# A minibinder for a Streptomyces MarR regulator

The target is a MarR family winged helix-turn-helix transcriptional regulator from an unclassified Streptomyces, possibly just one domain of it.

Target sequence: MASYALLNQALADRLGLHPTDLQCLNLLTLEPGPVTTGRIAELTGLTAGSATRLVDRLERAGYVVRARDAGDRRLVLVAPVPERIAEVARVWERVGSGWFALFDDLDDRELAL

Starting binder: MTKDEYYRRLYRRLYEELAELNPAQADRARKVYESIMAEGEPDQRSFSAFVLKMGALFSAEEMEEALRILLQ

Backbone model:
């Protein structure tokens, strides 16, 4: 029986990402819009330099894009690529499908409280 | 219990366990939970998506512990 940790590692492996890179990508999908690398450093707890290198890896792999903000061209914003995010969700469903099925029919005691 | 009620309780239970394990992330987790609750009928696919989103906010160790508790 695969555990969450094994499934998360399998997802990262299939996407060609380190687990930290995958977690950052997932954090970006929770943000209401594109963010600066400074914001990414805050979200991940990384130094500014480490956050920049992480974004470089994600951009090189095609998961994010950098763009200047339309309202303030001094700002460089990082946004996830929607098609690639959809692929992450599909691979996640595939690697975890049998395991997620375990949660389809938990009894009332497990849920009632 | 309807399928909708079942999955809504499952999501709430997972969110509550995670918020207890790491209270610092509870507000962000609550917002993700509320966003999912606002969508249509939840099912296995929406649960897998919910787990993926929670995994962005919590460590693998926290996720493993919360999910293990639900399966006990």
């Amino acid at each position: 029986m695969a555990s969450y940790a094994l499934l998360n590692q399998a997802l990262a492996d299939r996407l060609g990402l380190h687990p930290t890179d995958l977690q950052c990508l997932n954090l970006l999908t929770l943000e209401p819009g594109p963010v600066t690398t400074g914001r990414i450093a805050e979200l991940t707890g990384l130094t500014a330099g480490s956050a920049t290198r992480l974004v470089d890896r994600l951009e090189r792999a095609g998961y994010v894009v950098r763009a200047r903000d339309a309202g303030d061209r001094r700002l460089v914003l990082v946004a996830p690529v929607p098609e690639r995010i959809a692929e992450v969700a599909r691979v996640w469903e595939r690697v975890g499908s049998g395991w997620f099925a375990l949660f389809d029919d938990l009894d009332d005691r497990e849920l009632a409280l | 219990m309807t399928k909708d009620e079942y999955y809504r309780r499952l999501y709430r239970r997972l969110y509550e366990e995670l918020a207890e394990l790491n209270p610092a992330q509870a507000d962000r987790a609550r917002k993700v939970y509320e966003s999912i609750m606002a969508e249509g009928e939840p099912d296995q696919r929406s649960f897998s998506a919910f787990v993926l989103k929670m995994g962005a906010l919590f460590s693998a160790e926290e996720m493993e512990e919360a999910l293990r508790i639900l399966l006990q």

Every structure and binding effect described here, however believable, was computed rather than measured.

## Binder helices 1 to 3

The first mutant was Y6F+L52F. In helix 1, the binder's Tyr6 lay against the target's Phe103 to Leu106 and Leu111, hydrogen bonding to the backbone there, while Leu52 in helix 3 touched the target's Asn26 and Trp92. The modelled interface deteriorated. Phe6 made none of those hydrogen bonds, and Phe52 reached further, to the target's Leu11 and Val88. Either ring may have fitted poorly, but their effects could not be separated.

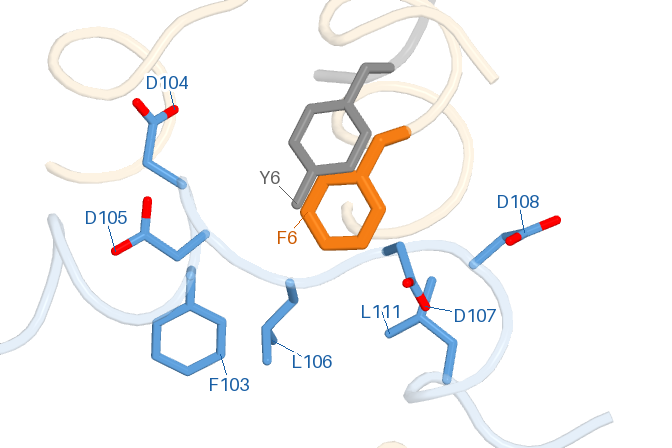
Y6F beside target residues Phe103 to Asp108 and Leu111, with the old side chain gray, the new one orange and the target's residues blue. Throughout, dashed lines are the polar contacts of just the one model drawn; some don't hold up in repeat predictions, and the text doesn't count them.

R28G+F47V replaced the binder's Arg28, which formed a salt bridge from helix 2 to the target's Glu31, and Phe47, which rested on the target's Phe100 and Phe103 from helix 3. Here the modelled interface deteriorated. Gly28 had no lasting contact, while Val47 still met both rings. The lost charge pair, a helix loosened by glycine and the smaller hydrophobic surface were all possible causes.

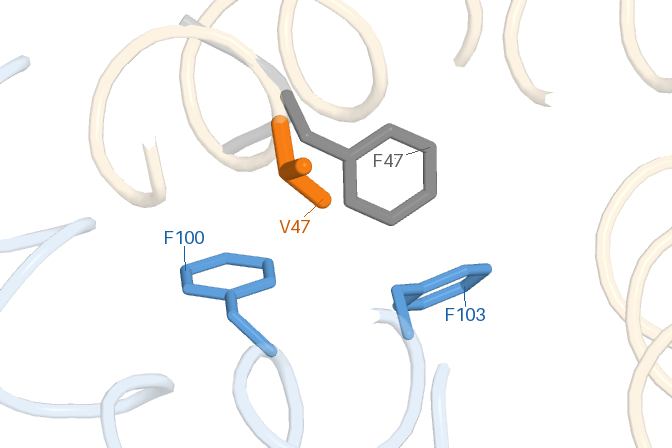
F47V with the target's Phe100 and Phe103.

## Binder helix 4 and its partners

E64D shortened an acid in the binder's helix 4 that touched the target's Ser3 and hydrogen bonded to the backbone of Tyr4 and Ala5. The modelled interface improved, and this mutant became the incumbent. Asp64 kept those bonds and also lay against Tyr4. The first turn of a helix exposes backbone NH groups that welcome a carboxylate, and the shorter side chain probably held its charge there with less flexibility to lose.

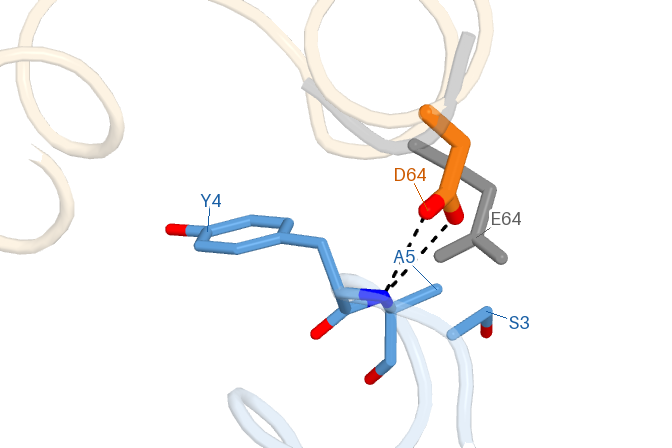
E64D with the target's Ser3, Tyr4 and Ala5.

Near the binder's C-terminus, L71R put a charge in place of a leucine touching the target's Phe103. The modelled interface was essentially unchanged, so the incumbent stayed. Arg71 still met Phe103, presumably through the aliphatic part of its side chain, leaving the charged tip free to face solvent.

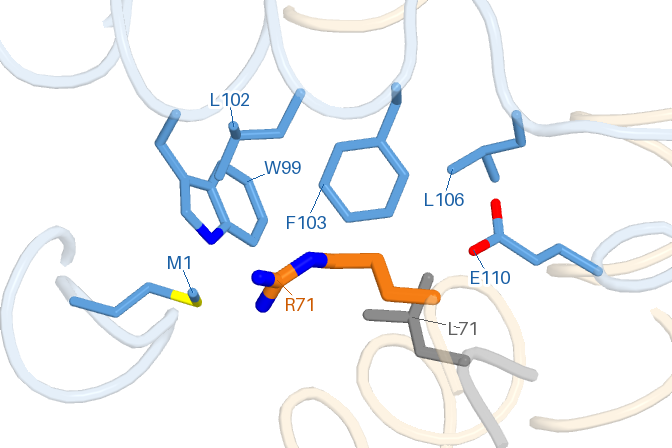
L71R near the target's Trp99, Leu102, Phe103 and Leu106.

Q44V+A60N altered the binder's Gln44, which lay against the target's Phe100 and Ala101 from helix 3, and Ala60, which touched the target's Tyr4 and Ala5 from helix 4. With this pair the modelled interface improved, and both substitutions were carried forward. Val44 offered Phe100 a purely nonpolar neighbour, while Asn60 kept the alanine's contacts and added a hydrogen bond to the target's Asn8. Either could explain the gain, since neither was tested alone.

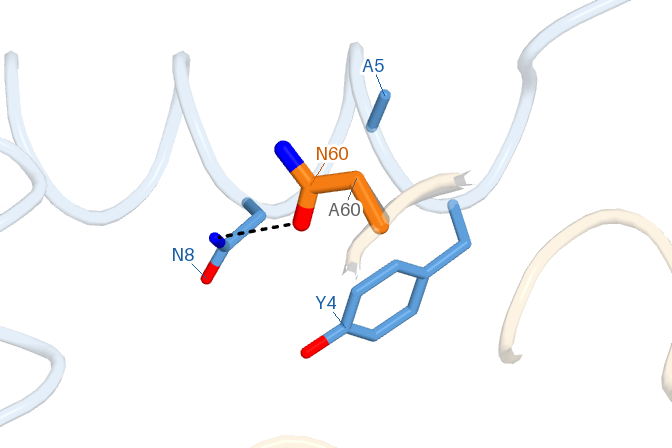
A60N with the target's Tyr4, Ala5 and Asn8.

## The target's aromatic residues and their surroundings

L52I moved a branch point in the binder's Leu52, whose partner in the incumbent was the target's Trp92. The modelled interface deteriorated sharply. Ile52 still touched Trp92 and also met the target's Asn26, so the contacts alone did not explain the loss. Shape may have mattered, because isoleucine branches next to the backbone and sits less comfortably in a helix.

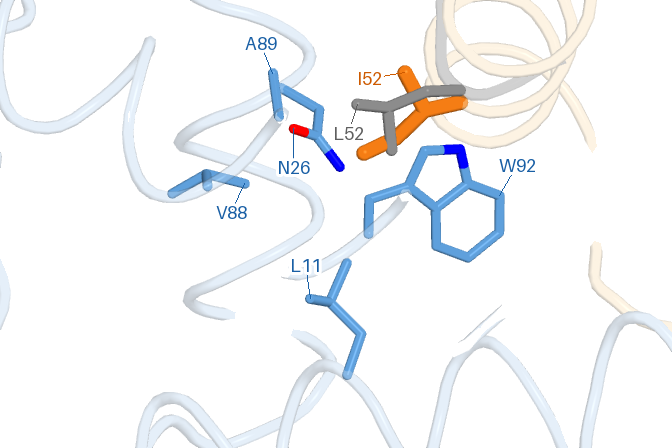
L52I among the target's Leu11, Asn26, Val88, Ala89 and Trp92.

At the binder's N-terminus, M1F replaced a methionine that only grazed the target's Leu111. The result was a deterioration of the modelled interface. Phe1 merely brushed the target's Asp108, and the binder's Val44 lost touch with the target's Phe100. An aromatic ring probably had little to gain beside an acidic patch, though the cause was unclear.

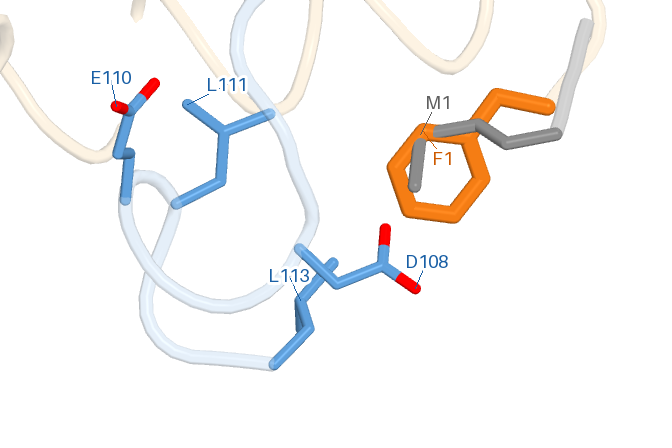
M1F near the target's Asp108, Glu110, Leu111 and Leu113.

N60W exchanged the binder's Asn60, which touched the target's Tyr4 and Ala5 and hydrogen bonded to Asn8, for the largest side chain. The modelled interface deteriorated. Trp60 spread across the target's Tyr4, Ala5, Asn8, Gln9 and Pro19 but made no hydrogen bond. This partly polar site seemed ill suited to so much bulk.

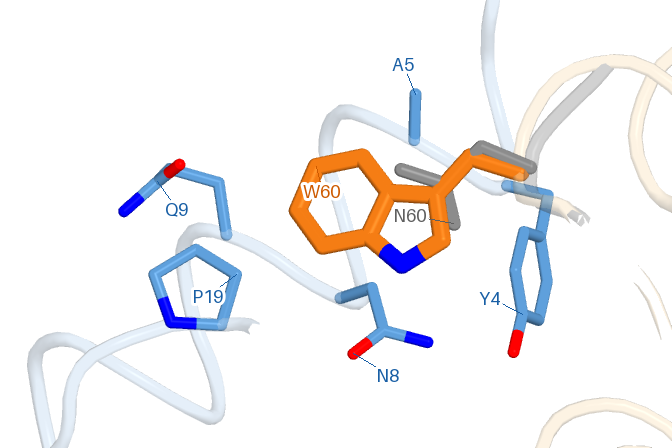
N60W with the target's Tyr4, Ala5, Asn8, Gln9 and Pro19.

L57A+L71Q removed two binder leucines, Leu57 in helix 3 against the target's Leu30 and Leu71 against the target's Phe103. The modelled interface deteriorated severely, and the binder could no longer be placed reliably, so no new contacts could be read. Since position 71 had accepted arginine, suspicion fell on the loss of Leu57, which may have supported the binder's fold as well as covering Leu30. That remained an inference.

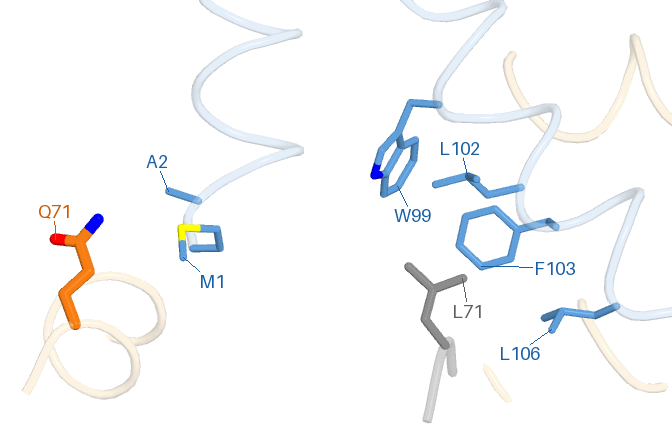
L71Q, overlaid on the earlier design's pose, near the target's Trp99, Leu102, Phe103 and Leu106.

F47L made a single change to the binder's ring lying against the target's Phe100 and Phe103. On this substitution the modelled interface deteriorated. Leu47 reached both partners, as valine had, so simply touching them was apparently not enough. A broad aromatic face probably fitted the two rings better than an aliphatic side chain could.

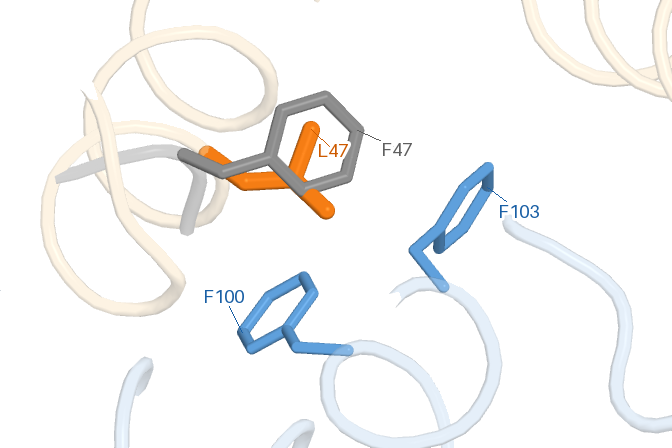
F47L with the target's Phe100 and Phe103.

R9N+L71I changed the binder's Arg9, in glancing contact with the target's Glu110 from helix 1, and Leu71, beside the target's Phe103. The modelled interface held roughly steady, and the incumbent was retained. Asn9 found no regular partner, while Ile71 touched the target's Trp99 as well as Phe103. Both positions looked tolerant, although opposing effects could have cancelled.

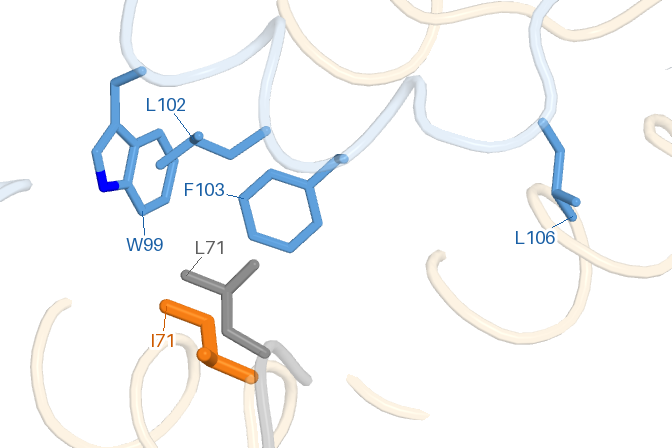
L71I with the target's Trp99, Leu102, Phe103 and Leu106.

A56N+F58W enlarged two binder residues. Ala56 in helix 3 nestled against the target's Asn26 and Leu27, with a backbone hydrogen bond to Gln23, and Phe58 in the following loop only skimmed Gln23. A large deterioration of the modelled interface followed. Asn56 kept the backbone bond and touched Gln23 but lost Asn26 and Leu27, while Trp58 made no persistent contact. Asparagine may have been too large and polar for the alanine's niche, though the tryptophan could also have disturbed the loop.

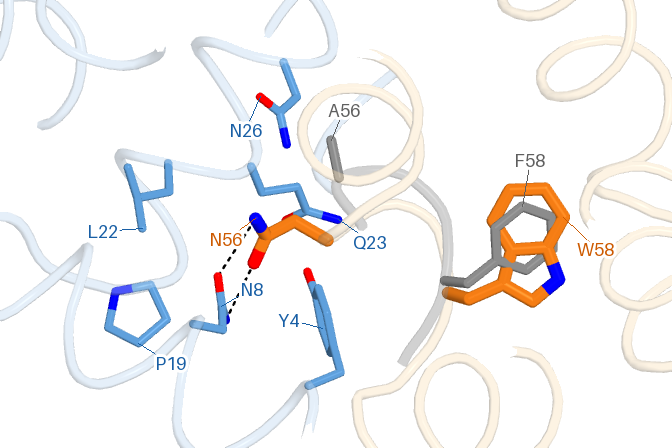
A56N+F58W, with the old binder overlaid on the new pose, near the target's Pro19, Leu22, Gln23 and Asn26.

## The ends of the target chain and the Glu93 edge

Y6L replaced the binder's Tyr6, which by then touched the target's Phe103 and Leu106 and hydrogen bonded to the Phe103 backbone. The modelled interface improved, making this mutant the incumbent. Leu6 gave up that bond and settled against the target's Asp104, Leu106 and Leu111. Nearby, the binder's Met1 met the target's Asp107 and Asp108, and its Lys3 bonded to the Asp104 backbone. A compact aliphatic group probably suited the target's leucines and let the start of helix 1 sit closer.

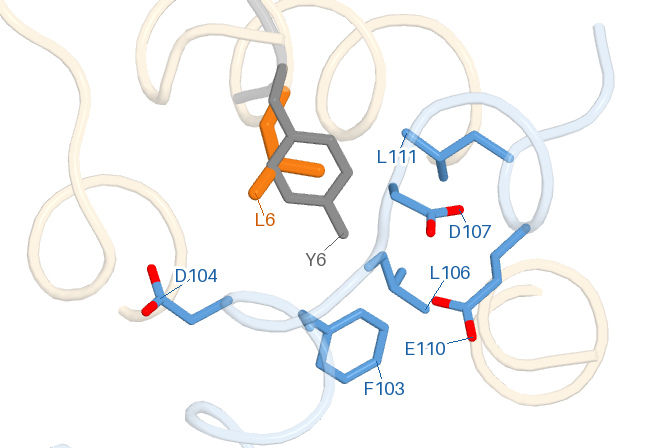
Y6L with the target's Phe103, Asp104, Leu106, Asp107, Glu110 and Leu111.

In helix 3, R45Y took away the binder arginine that formed a salt bridge with the target's Glu93. The modelled interface deteriorated as a result. Tyr45 still leaned on Glu93, but a neutral ring could not pair with its charge, which was the likely cost. The binder's Phe47 also lost contact with the target's Phe100.

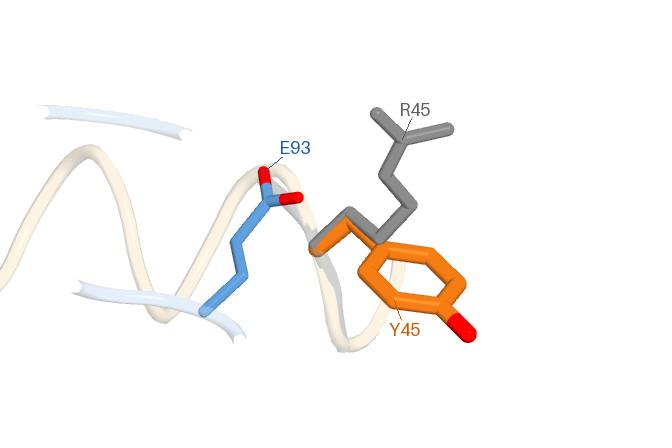
R45Y with the target's Glu93.

D64F substituted the binder's Asp64, which touched the target's Ser3 and Tyr4 and hydrogen bonded to the backbone of Tyr4 and Ala5. Relative to the incumbent, the modelled interface deteriorated. Phe64 lay instead against the target's Met1 and Ala2, without those bonds. This supported the idea that the start of the target's helix needed a hydrogen bond acceptor.

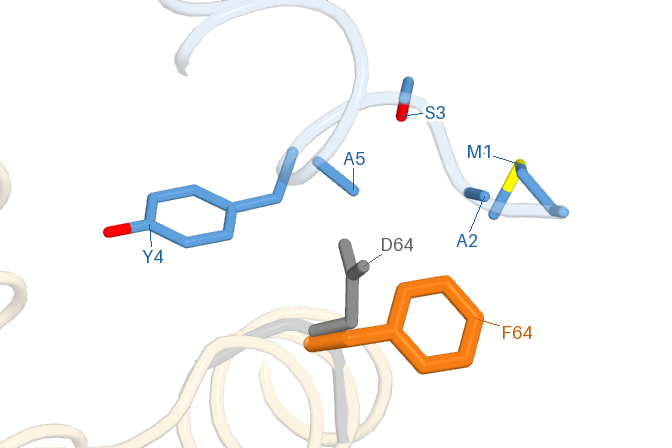
D64F with the target's Met1 to Ala5.

L6F+L52F put rings in place of the binder's Leu6, against the target's Asp104, Leu106 and Leu111, and Leu52, against the target's Trp92. The modelled interface deteriorated markedly. Phe6 left Asp104 and reached the target's Asp107 and Leu113, while Phe52 added the target's Leu11 and Asn26. Meanwhile the binder's Leu10 lost the target's Phe103, and its Leu67 lost the target's Tyr4. As in the first mutant, the added bulk may have upset packing elsewhere, but neither ring could be singled out.

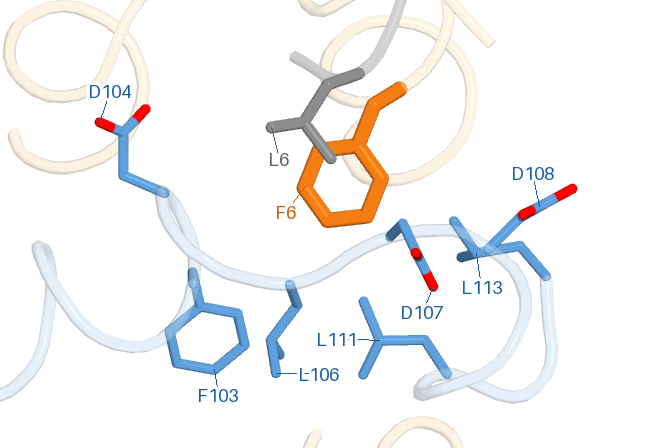
L6F with the target's Phe103, Asp104, Leu106, Asp107, Leu111 and Leu113.

N60S+L67F changed two residues in the binder's helix 4. Asn60 touched the target's Tyr4 and Ala5 and bonded to Asn8, and Leu67 lay among the target's Tyr4, Trp99 and Phe103. There was no appreciable change in the modelled interface, and the incumbent stood. Ser60 lost the Asn8 bond, and Phe67 kept only Trp99 and Phe103. Either that bond mattered little or the new ring made up for it.

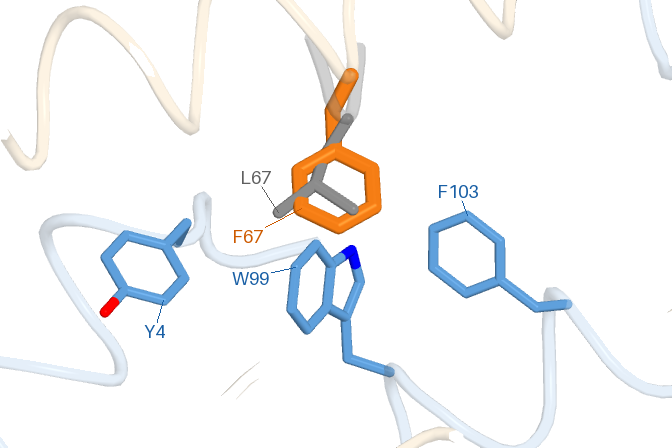
L67F with the target's Tyr4, Trp99 and Phe103.

## What the target wants from a binder

The best design carried Y6L+Q44V+A60N+E64D. Its modelled interface was confidently predicted and greatly improved over the start.

Final binder: MTKDELYRRLYRRLYEELAELNPAQADRARKVYESIMAEGEPDVRSFSAFVLKMGALFSNEEMDEALRILLQ

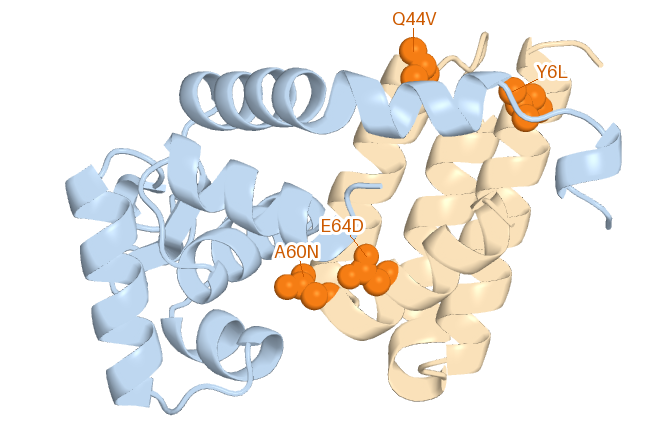
The whole final complex, with the target pale blue, the binder pale orange and the side chains that differ from the start as orange spheres.

The predictions favored a close hydrophobic fit to the target's Tyr4, Trp92, Trp99, Phe100 and Phe103. On the binder, that meant an aromatic ring at 47 and leucine at 52, supported by Leu10, Val44, Val51, Leu67 and Leu70. Leucine was also preferred at 6, facing the target's Leu106 and Leu111. Keeping the binder's Ala56 and Leu57 against the target's Leu27 and Leu30 looked prudent, though each was changed only alongside another residue.

Around this core, the predictions favored a short acid at binder position 64 for the backbone of the target's Tyr4 and Ala5, a positive charge at 45 for the target's Glu93, and a small residue, such as asparagine or perhaps serine, at 60. Binder position 71 accepted arginine or isoleucine, and position 9 also appeared forgiving.

The predictions argued against isoleucine at binder position 52, an aliphatic residue at 47, aromatics at 1, 45, 60 or 64, and phenylalanines at 6 and 52 together. Larger side chains often reached more of the target while the modelled interface deteriorated, so matching shape and polarity counted for more than reach.